Side-chain edits in a minibinder against sirohydrochlorin cobaltochelatase

The target is sirohydrochlorin cobaltochelatase from Oceanospirillales.

Target sequence: MSYALILLAHGSSDPNWRAPFEHFAQALTERLSTPLRLAYMELSEPSLESTVAELAAAGIERAEVLPLFFAAGRHLRRDVPGQIDALTAAHPGLELTLLSPVGEHPAFVEALAAVVAEQAGESARS

Starting minibinder sequence: SVEMERRAFARAEELRRQLAEAVDQGDAEGARRVLLQMRSLARKHADEPFGDELSSFLLHAVFEGLREAERLAQQ

A model of the two together, with the target as the first chain:
Amino acid sequence: MSYALILLAHGSSDPNWRAPFEHFAQALTERLSTPLRLAYMELSEPSLESTVAELAAAGIERAEVLPLFFAAGRHLRRDVPGQIDALTAAHPGLELTLLSPVGEHPAFVEALAAVVAEQAGESARS
Amino acid sequence: SVEMERRAFARAEELRRQLAEAVDQGDAEGARRVLLQMRSLARKHADEPFGDELSSFLLHAVFEGLREAERLAQQ
């Protein structure tokens, strides 16, 4: 079964705001064999809707949506689930699942701390 | 309220600066502590009208920190 990962960020009209999310998505793409897309909830392209349409047209059969948020607020609890339901209905060959926000995963904090620890080790060797 | 929102974002900005300092100094335990405080702040305000924006602001700060830590490691 073909699969893709969609990273969902809030969005901003400020391109400098988007850069850290784009960098993270690029880093994941380089490390994973999984097709990966970065989409925005609002104010930025591509949207979740256009991303899902492209994946469906490409024959992807299952996609998981990972919100790039620390916690689920009102939009993630109310609006995004409704969007997912509507998109699932519009693209019956593509199964969509909304995952918990990345910041709520217990491994998230430990992963960044590990990166900072490696930077300290790298600095000591130079 | 307007006051609650303002205080929450002021705290978020302070945490952003603390995370940036911890990353710059290679202080992994300091970074971990700040990240836990960021998560606590995001959870505290999750039900407020500004909750998603606050949560997104905090995660943006984390990804800025990650990008900087990776840049420093590659020097």
């Amino acid at each position: 079964m073909s699969y893709a990962l969609i990273l969902l960020a809030h969005g901003s009209s400020d391109p400098n705001w988007r850069a850290p999310f784009e960098h993270f998505a690029q880093a994941l793409t380089e490390r994973l064999s999984t097709p990966l897309r970065l989409a925005y909830m609002e104010l930025s392209e591509p949207s979740l809707e256009s991303t899902v349409a492209e994946l469906a047209a490409a024959g992807i059969e299952r996609a998981e949506v990972l919100p790039l948020f620390f916690a689920a607020g009102r939009h993630l609890r109310r609006d995004v689930p409704g969007q997912i339901d509507a998109l699932t209905a519009a693209h019956p060959g593509l199964e969509l699942t909304l995952l918990s926000p990345v910041g709520e995963h217990p491994a998230f904090v430990e992963a960044l701390a590990a990166v900072v620890a490696e930077q300290a080790g790298e600095s000591a060797r130079s | 309220s307007v006051e609650m929102e303002r205080r929450a974002f002021a705290r978020a900005e302070e945490l952003r600066r603390q995370l940036a300092e911890a990353v710059d100094q290679g202080d992994a335990e300091g970074a971990r502590r700040v990240l836990l405080q960021m998560r606590s702040l995001a959870r505290k305000h999750a039900d407020e009208p500004f909750g998603d924006e606050l949560s997104s602001f905090l995660l943006h700060a984390v990804f800025e920190g990650l990008r900087e830590a990776e840049r420093l490691a590659q020097q």

All structures and binding outcomes here are computed predictions, and none has been checked by experiment.

The first mutant changes binder glutamate 53 to leucine. This variant is predicted to bind the target about as well as the starting design. Glu53, in the binder's third helix, only grazes the target's His10, whereas leucine rests against it. The added nonpolar contact seems to be worth little, and the starting design remains the running best.

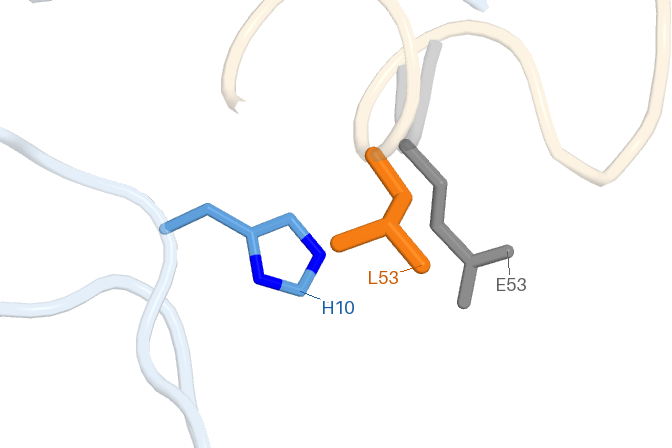
Glutamate 53 to leucine beside target His10, with the old side chain in gray, the new one in orange and the target in blue. In every panel, a dashed line is a polar contact in that particular model; the discussion ignores those that don't recur across predictions.

The next mutant changes aspartate 24 to arginine and histidine 60 to glycine. Taken together, the edits are predicted to favor binding. In the first helix, Arg24 loses the aspartate's faint contact with target Gln119. In the third, His60 lies against target Trp17, Pro20 and Phe21 and hydrogen bonds to the Trp17 backbone, and glycine gives up nearly all of this. Yet binder Glu53, Ser55 and Phe57 now pack against target His10, Phe69 and Trp17, respectively. Removing bulk may let the helix settle closer, although neither edit is tested alone. Both are carried forward in the new running best.

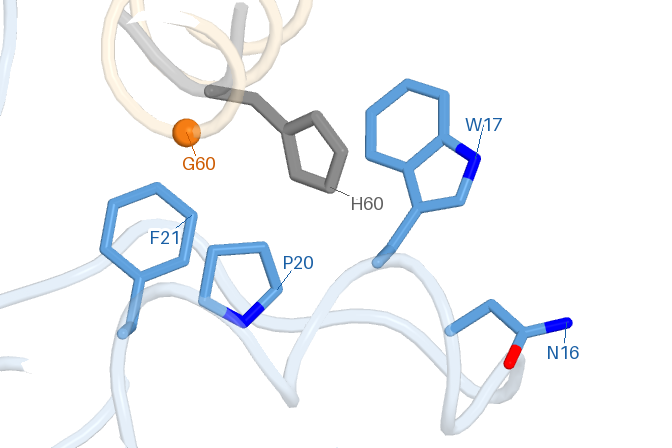
Histidine 60 to glycine, with target Asn16, Trp17, Pro20 and Phe21.

Now leucine 58 goes to lysine and alanine 69 to serine, both in the third helix. For this binder, the pair is predicted to hinder binding severely. Lys58 still lies against target Phe70, and Ser69, like the alanine, only skims target Val115 and Gln119. The contacts explain little, though placing polar groups beside nonpolar surface may be costly.

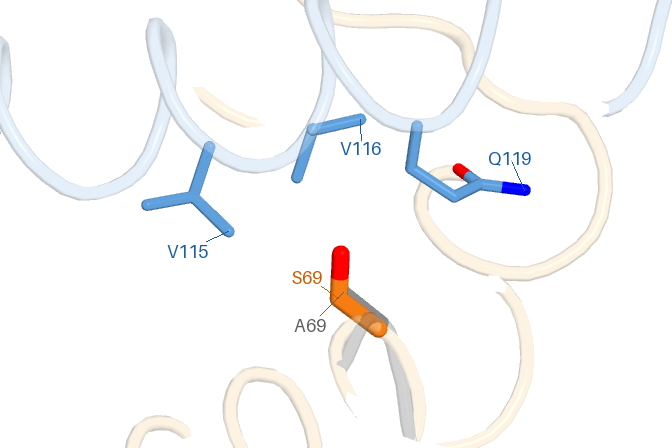
Alanine 69 to serine, with target Val115, Val116 and Gln119.

Arginine 32 to tryptophan comes with glutamate 53 to arginine. My expectation is that the pair weakens binding. In the second helix, Trp32 keeps contact with target Ala113 but cannot replace the arginine's salt bridge to Glu110. Arg53 meets target His10 and Trp17 just as the glutamate does. The lost charge pair is a plausible cause, even though another forms between binder Glu70 and target Arg31.

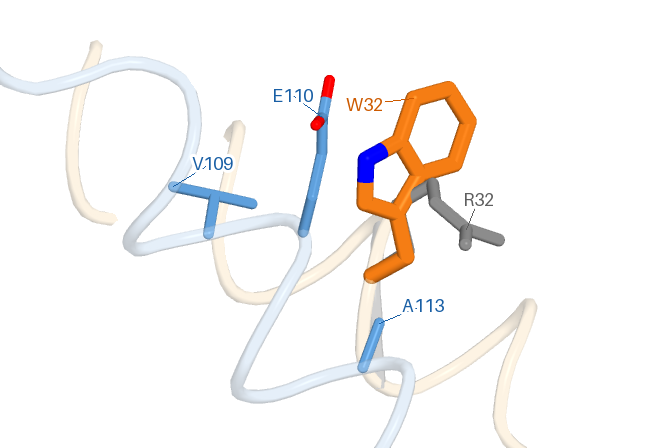
Arginine 32 to tryptophan, with target Val109, Glu110 and Ala113.

The phenylalanine 63 to tyrosine mutant is predicted to bind far less avidly than the running best. Phe63 reaches from the third helix into a nonpolar pocket made by target Pro20, Phe21, Phe24 and Leu68. Tyrosine loses Phe21 and Leu68 and meets His23 instead, while binder Ala31 and Val62 lose their contacts with target Val116 and Leu112. The pocket probably cannot accommodate the added hydroxyl, so the ring shifts.

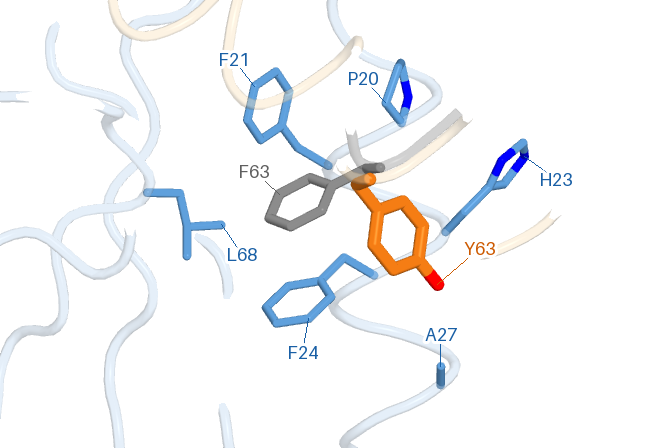
Phenylalanine 63 to tyrosine, with target Pro20, Phe21, His23, Phe24 and Leu68.

Near the binder's C-terminus, alanine 73 goes to methionine. Taken on its own, this edit appears binding-neutral in the model. Alanine hardly reaches target Gln119 and Glu122, while the longer methionine lies against Glu118 and Gln119. These polar neighbors presumably offer little reward for a greasy side chain, and alanine stays.

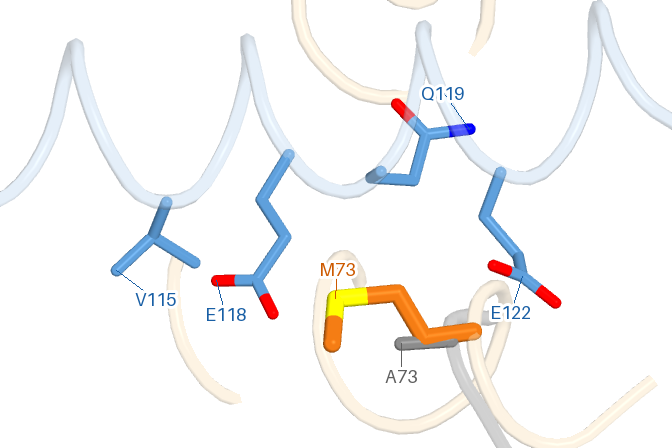
Alanine 73 to methionine, with target Val115, Glu118, Gln119 and Glu122.

In the third helix, serine 56 goes to glutamate. For this binder, the edit is predicted to hinder binding. Serine fits against target His10 and Phe69. Glutamate trades Phe69 for Phe21 and hydrogen bonds to the backbone of target His10 and Gly11, while binder Asp52 loses its bond to the backbone of target Arg74. The new bonds may not repay the cost of confining a larger, charged group.

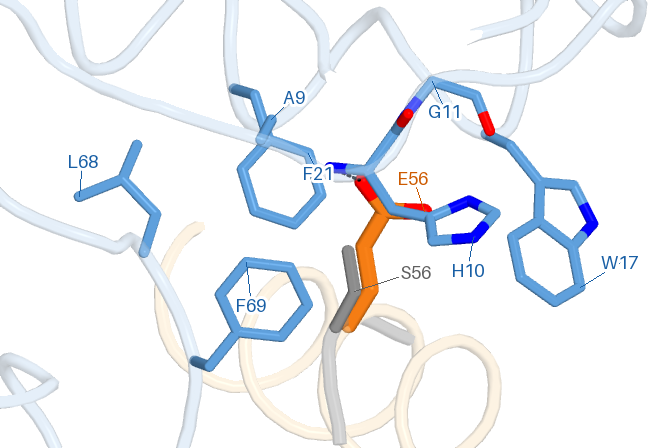
Serine 56 to glutamate, with target His10, Gly11, Phe21 and Phe69.

In the second helix, leucine 35 goes to arginine. My prediction is that this greatly weakens binding. Leu35 covers target Val109 and Leu112. Arginine keeps only Leu112, and the neighboring binder Leu36 also comes off Val109. The likely trouble is a charge pressed against a hydrophobic helix face, where it must shed water with nothing to pair with.

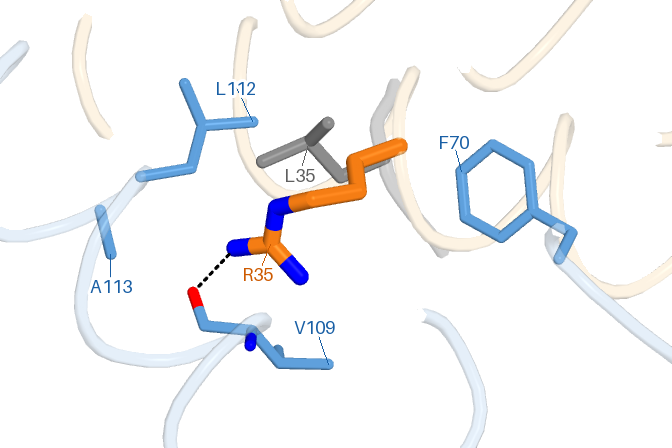
Leucine 35 to arginine, with target Phe70, Val109, Leu112 and Ala113.

The leucine 72 to arginine mutant is expected to bind about as well as the running best. Either side chain, near the end of the third helix, lies against target Gln119. The backbone of binder Val23 gains a hydrogen bond to that glutamine, while binder Val62 loses target Leu112. Unlike position 35, this site probably lets the charge stay in water.

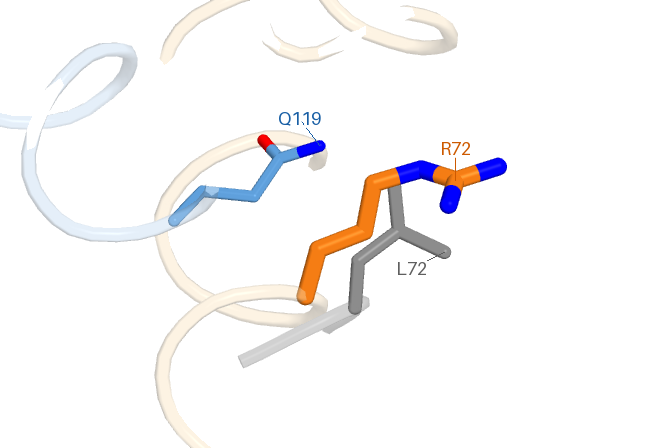
Leucine 72 to arginine, with target Gln119.

The following mutant combines alanine 46 to lysine with leucine 72 to arginine. Taken together, they are predicted to be binding-neutral. Position 46, in the loop before the third helix, only brushes the target from Ala72 to Arg77 as alanine, and lysine engages it no more firmly. The other shifts repeat those seen with Arg72 alone, so lysine seems to add nothing. Neither edit is kept.

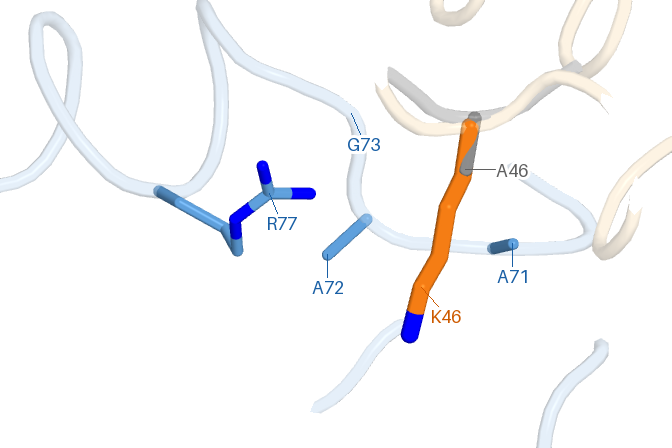
Alanine 46 to lysine, with target Ala71, Ala72, Gly73 and Arg77.

Next, glycine 60 goes to glutamate and phenylalanine 63 to serine. For this binder, the pair is expected to hinder binding greatly. Glu60 gains contact with target Pro20 and Phe21, but Ser63 loses Phe21 and Leu68 and scarcely reaches Pro20 and Phe24. Binder Glu64 also leaves target Pro20. Emptying the nonpolar pocket and setting a charge beside it could both contribute.

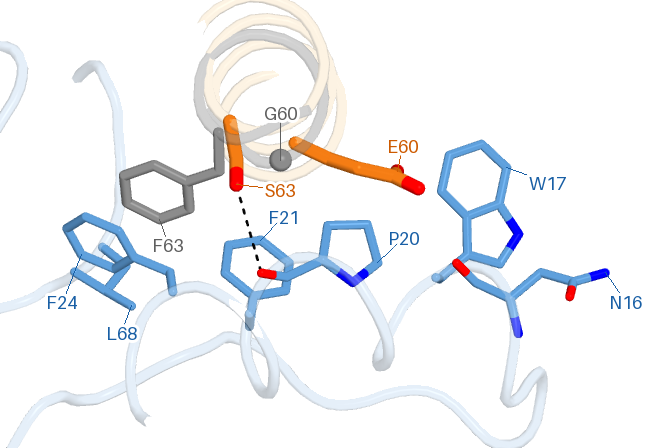
Phenylalanine 63 to serine and glycine 60 to glutamate, with target Trp17, Pro20, Phe21, Phe24 and Leu68.

In the binder's loop, aspartate 47 goes to glutamine. My expectation is that this leaves binding unchanged. The aspartate's salt bridge with target Arg77 disappears, and the backbone of Gln47 hydrogen bonds to target Arg74. Either one polar contact offsets the other or neither matters much, and the running best keeps Asp47.

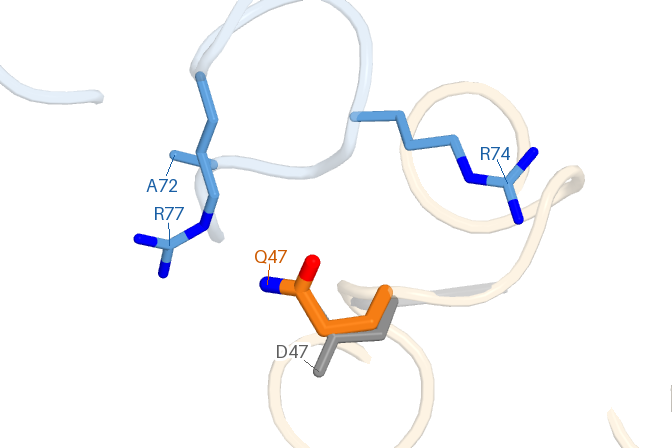
Aspartate 47 to glutamine, with target Ala72, Arg74 and Arg77.

The leucine 58 to methionine mutant is predicted to bind about as well as the running best, which keeps its leucine. Both residues lie against target Phe70. Elsewhere, binder Arg32 and Arg39 pick up target Val109 and the Gly103 backbone, while binder Val62 loses target Leu112. Methionine preserves the nonpolar character that lysine removes, which may be why it is tolerated.

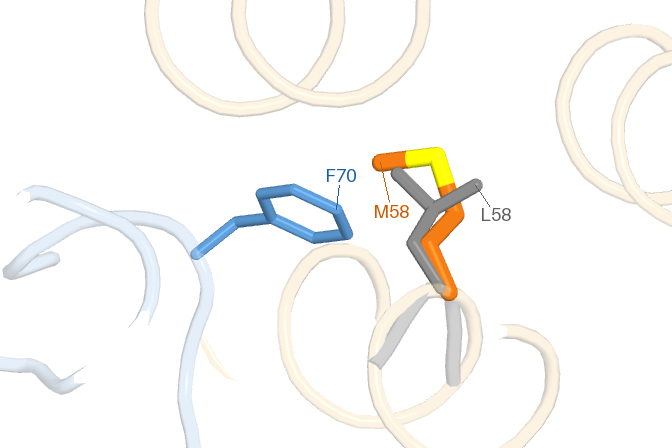
Leucine 58 to methionine, with target Phe70.

Back in the loop, proline 49 goes to tyrosine. Taken on its own, the edit appears binding-neutral in the prediction. Proline makes only glancing contact with target Arg74, and so does tyrosine. An aromatic ring can stack on an arginine, but this one does not appear to, and the edit is not kept.

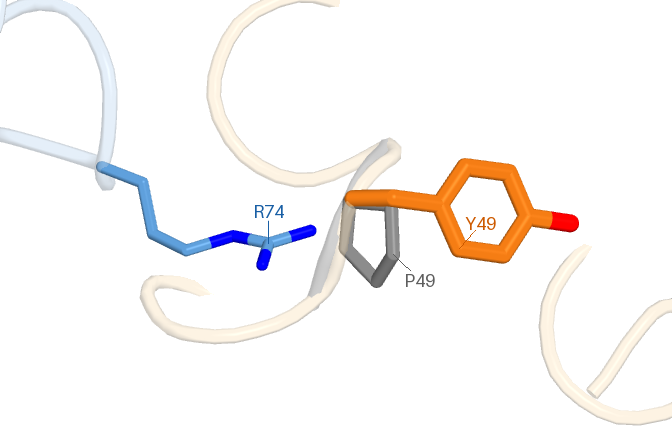
Proline 49 to tyrosine, with target Arg74.

Early in the third helix, aspartate 52 goes to leucine. For this binder, the edit is computed to be binding-neutral. Asp52 accepts hydrogen bonds from the backbone of target Gly73, Arg74 and His75, where a helix begins. Leucine cannot, but it nestles against target Met41, Phe69, His75 and Leu76. Hydrophobic packing seems to make up for the lost bonds without surpassing them, so Asp52 stays.

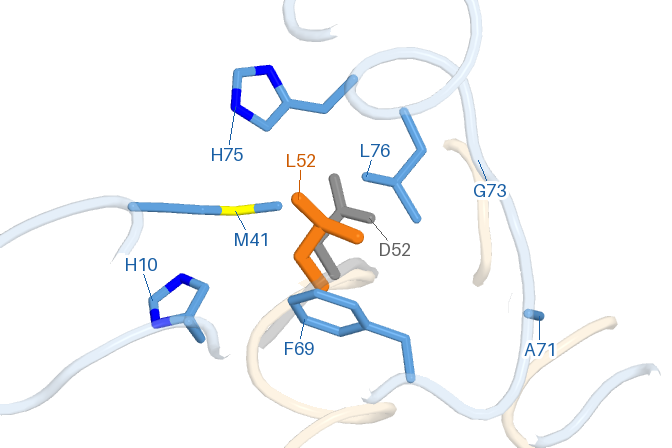
Aspartate 52 to leucine, with target Met41, Phe69, Gly73, His75 and Leu76.

Serine 56 to histidine is paired with glycine 60 to tyrosine. My prediction is that they weaken binding sharply. His56 adds target Phe21 to the serine's contacts, and Tyr60 spreads over target Trp17, Pro20 and Phe21, while binder Glu64 loses Pro20. Two rings one turn apart may prop the helix away from its preferred seat, despite the extra contacts they make.

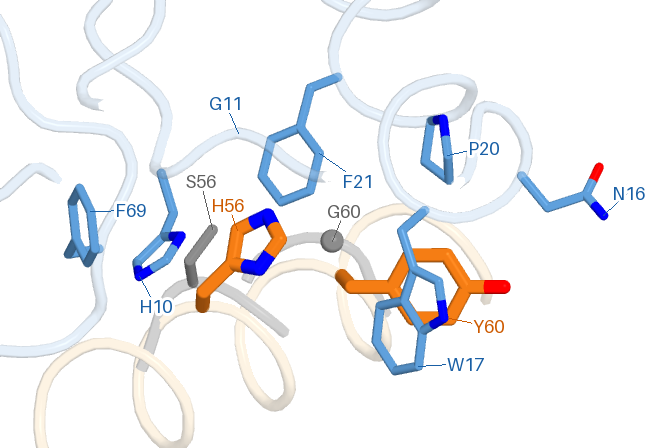
Serine 56 to histidine and glycine 60 to tyrosine, with target His10, Trp17, Pro20, Phe21 and Phe69.

The phenylalanine 63 to leucine mutant is predicted to bind more avidly than the running best. Leucine keeps target Phe21 and Phe24 while giving up Pro20 and Leu68. Binder Ser56 now hydrogen bonds to the backbone of target His10 and Leu68, and binder Glu70 forms a salt bridge with target Arg31, although binder Ala31 and Val62 each lose some packing. A smaller residue that is still hydrophobic may occupy the pocket while letting the helix sit better. This mutant becomes the running best.

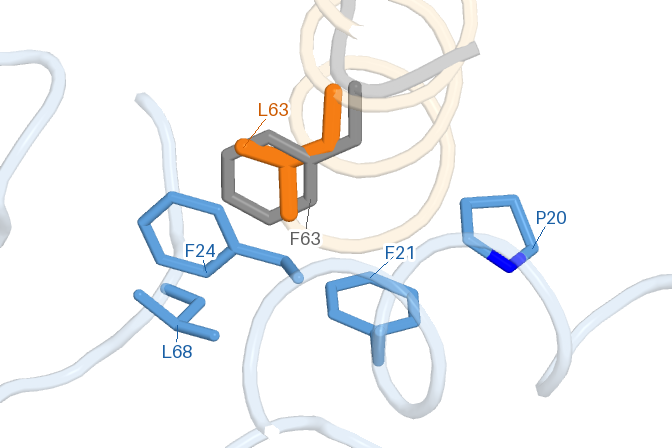
Phenylalanine 63 to leucine, with target Pro20, Phe21, Phe24 and Leu68.

In the second helix, arginine 32 goes to phenylalanine and leucine 35 to aspartate. Taken together, they are predicted to disfavor binding strongly. Phe32 retains target Ala113 but loses Val109 and the salt bridge to Glu110. Asp35 leaves target Leu112 and hardly reaches Val109, which binder Leu36 also loses. The edits cannot be separated here, but both echo earlier losses at these positions.

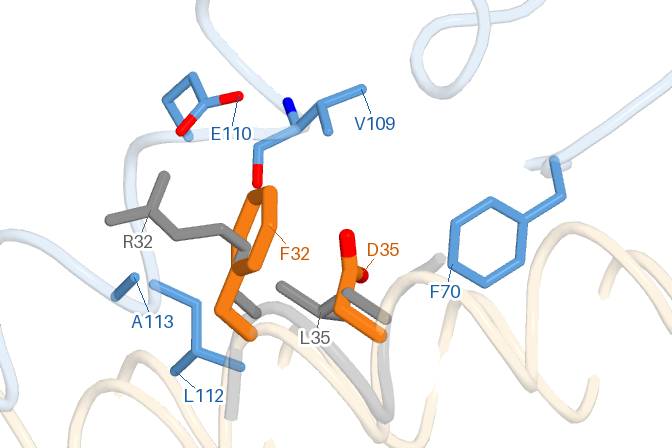
Arginine 32 to phenylalanine and leucine 35 to aspartate, with target Val109, Glu110, Leu112 and Ala113.

In the third helix, aspartate 52 goes to serine and leucine 66 to valine. For this binder, the pair is predicted to hinder binding. Ser52 touches target His75 but has neither the aspartate's backbone bonds nor the broad packing of leucine at that site. The shorter Val66 keeps target Leu112 and loses Val115. Binder Ser56 also loses its bond to target Leu68. Either shortened side chain could be responsible.

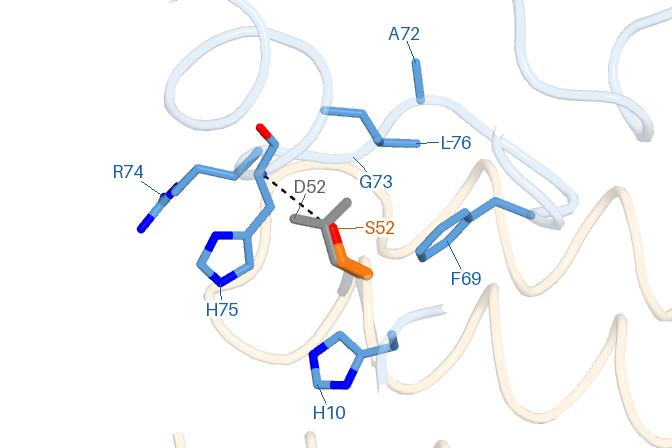
Aspartate 52 to serine, with target Phe69, Gly73, Arg74 and His75.

The best design overall carries aspartate 24 to arginine, histidine 60 to glycine and phenylalanine 63 to leucine. It is predicted to bind far better than the starting design, and its interface is modelled with confidence.

Final sequence: SVEMERRAFARAEELRRQLAEAVRQGDAEGARRVLLQMRSLARKHADEPFGDELSSFLLGAVLEGLREAERLAQQ

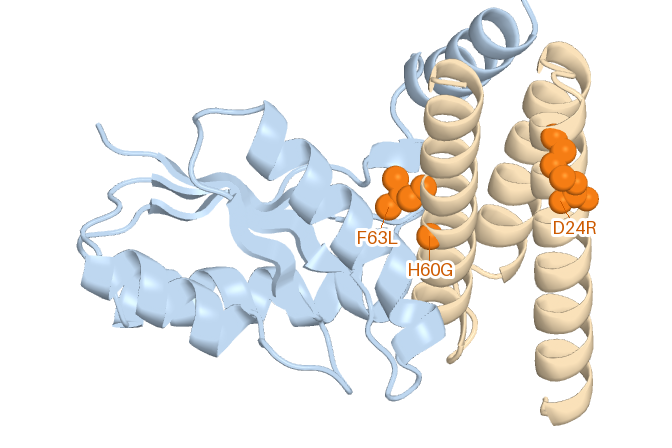
The final complex, with the target in pale blue, the binder in pale orange and the side chains that differ from the start as orange spheres.

The predictions favor a hydrophobic interface carried by the binder's second and third helices. Binder Leu35 covers target Val109 and Leu112, binder Leu58, Leu59 and Val62 gather around target Phe70, and binder Leu66 reaches target Leu112 and Val115. At position 63, facing target Phe21 and Phe24, leucine is preferred to phenylalanine. Small residues are favored at 56 and 60, although the evidence for 60 comes only from paired edits.

Around this core, the predictions favor keeping binder Arg32 opposite target Glu110, and giving position 52 either aspartate for backbone hydrogen bonds or leucine for packing. Binder positions 46, 47, 49, 72 and 73 tolerate the edits tried but gain nothing. The clearest things to avoid are arginine at 35, tyrosine at 63 and glutamate at 56. Paired edits also caution against aromatics at 32, charge at 58, bulk at 60 and serine at 63.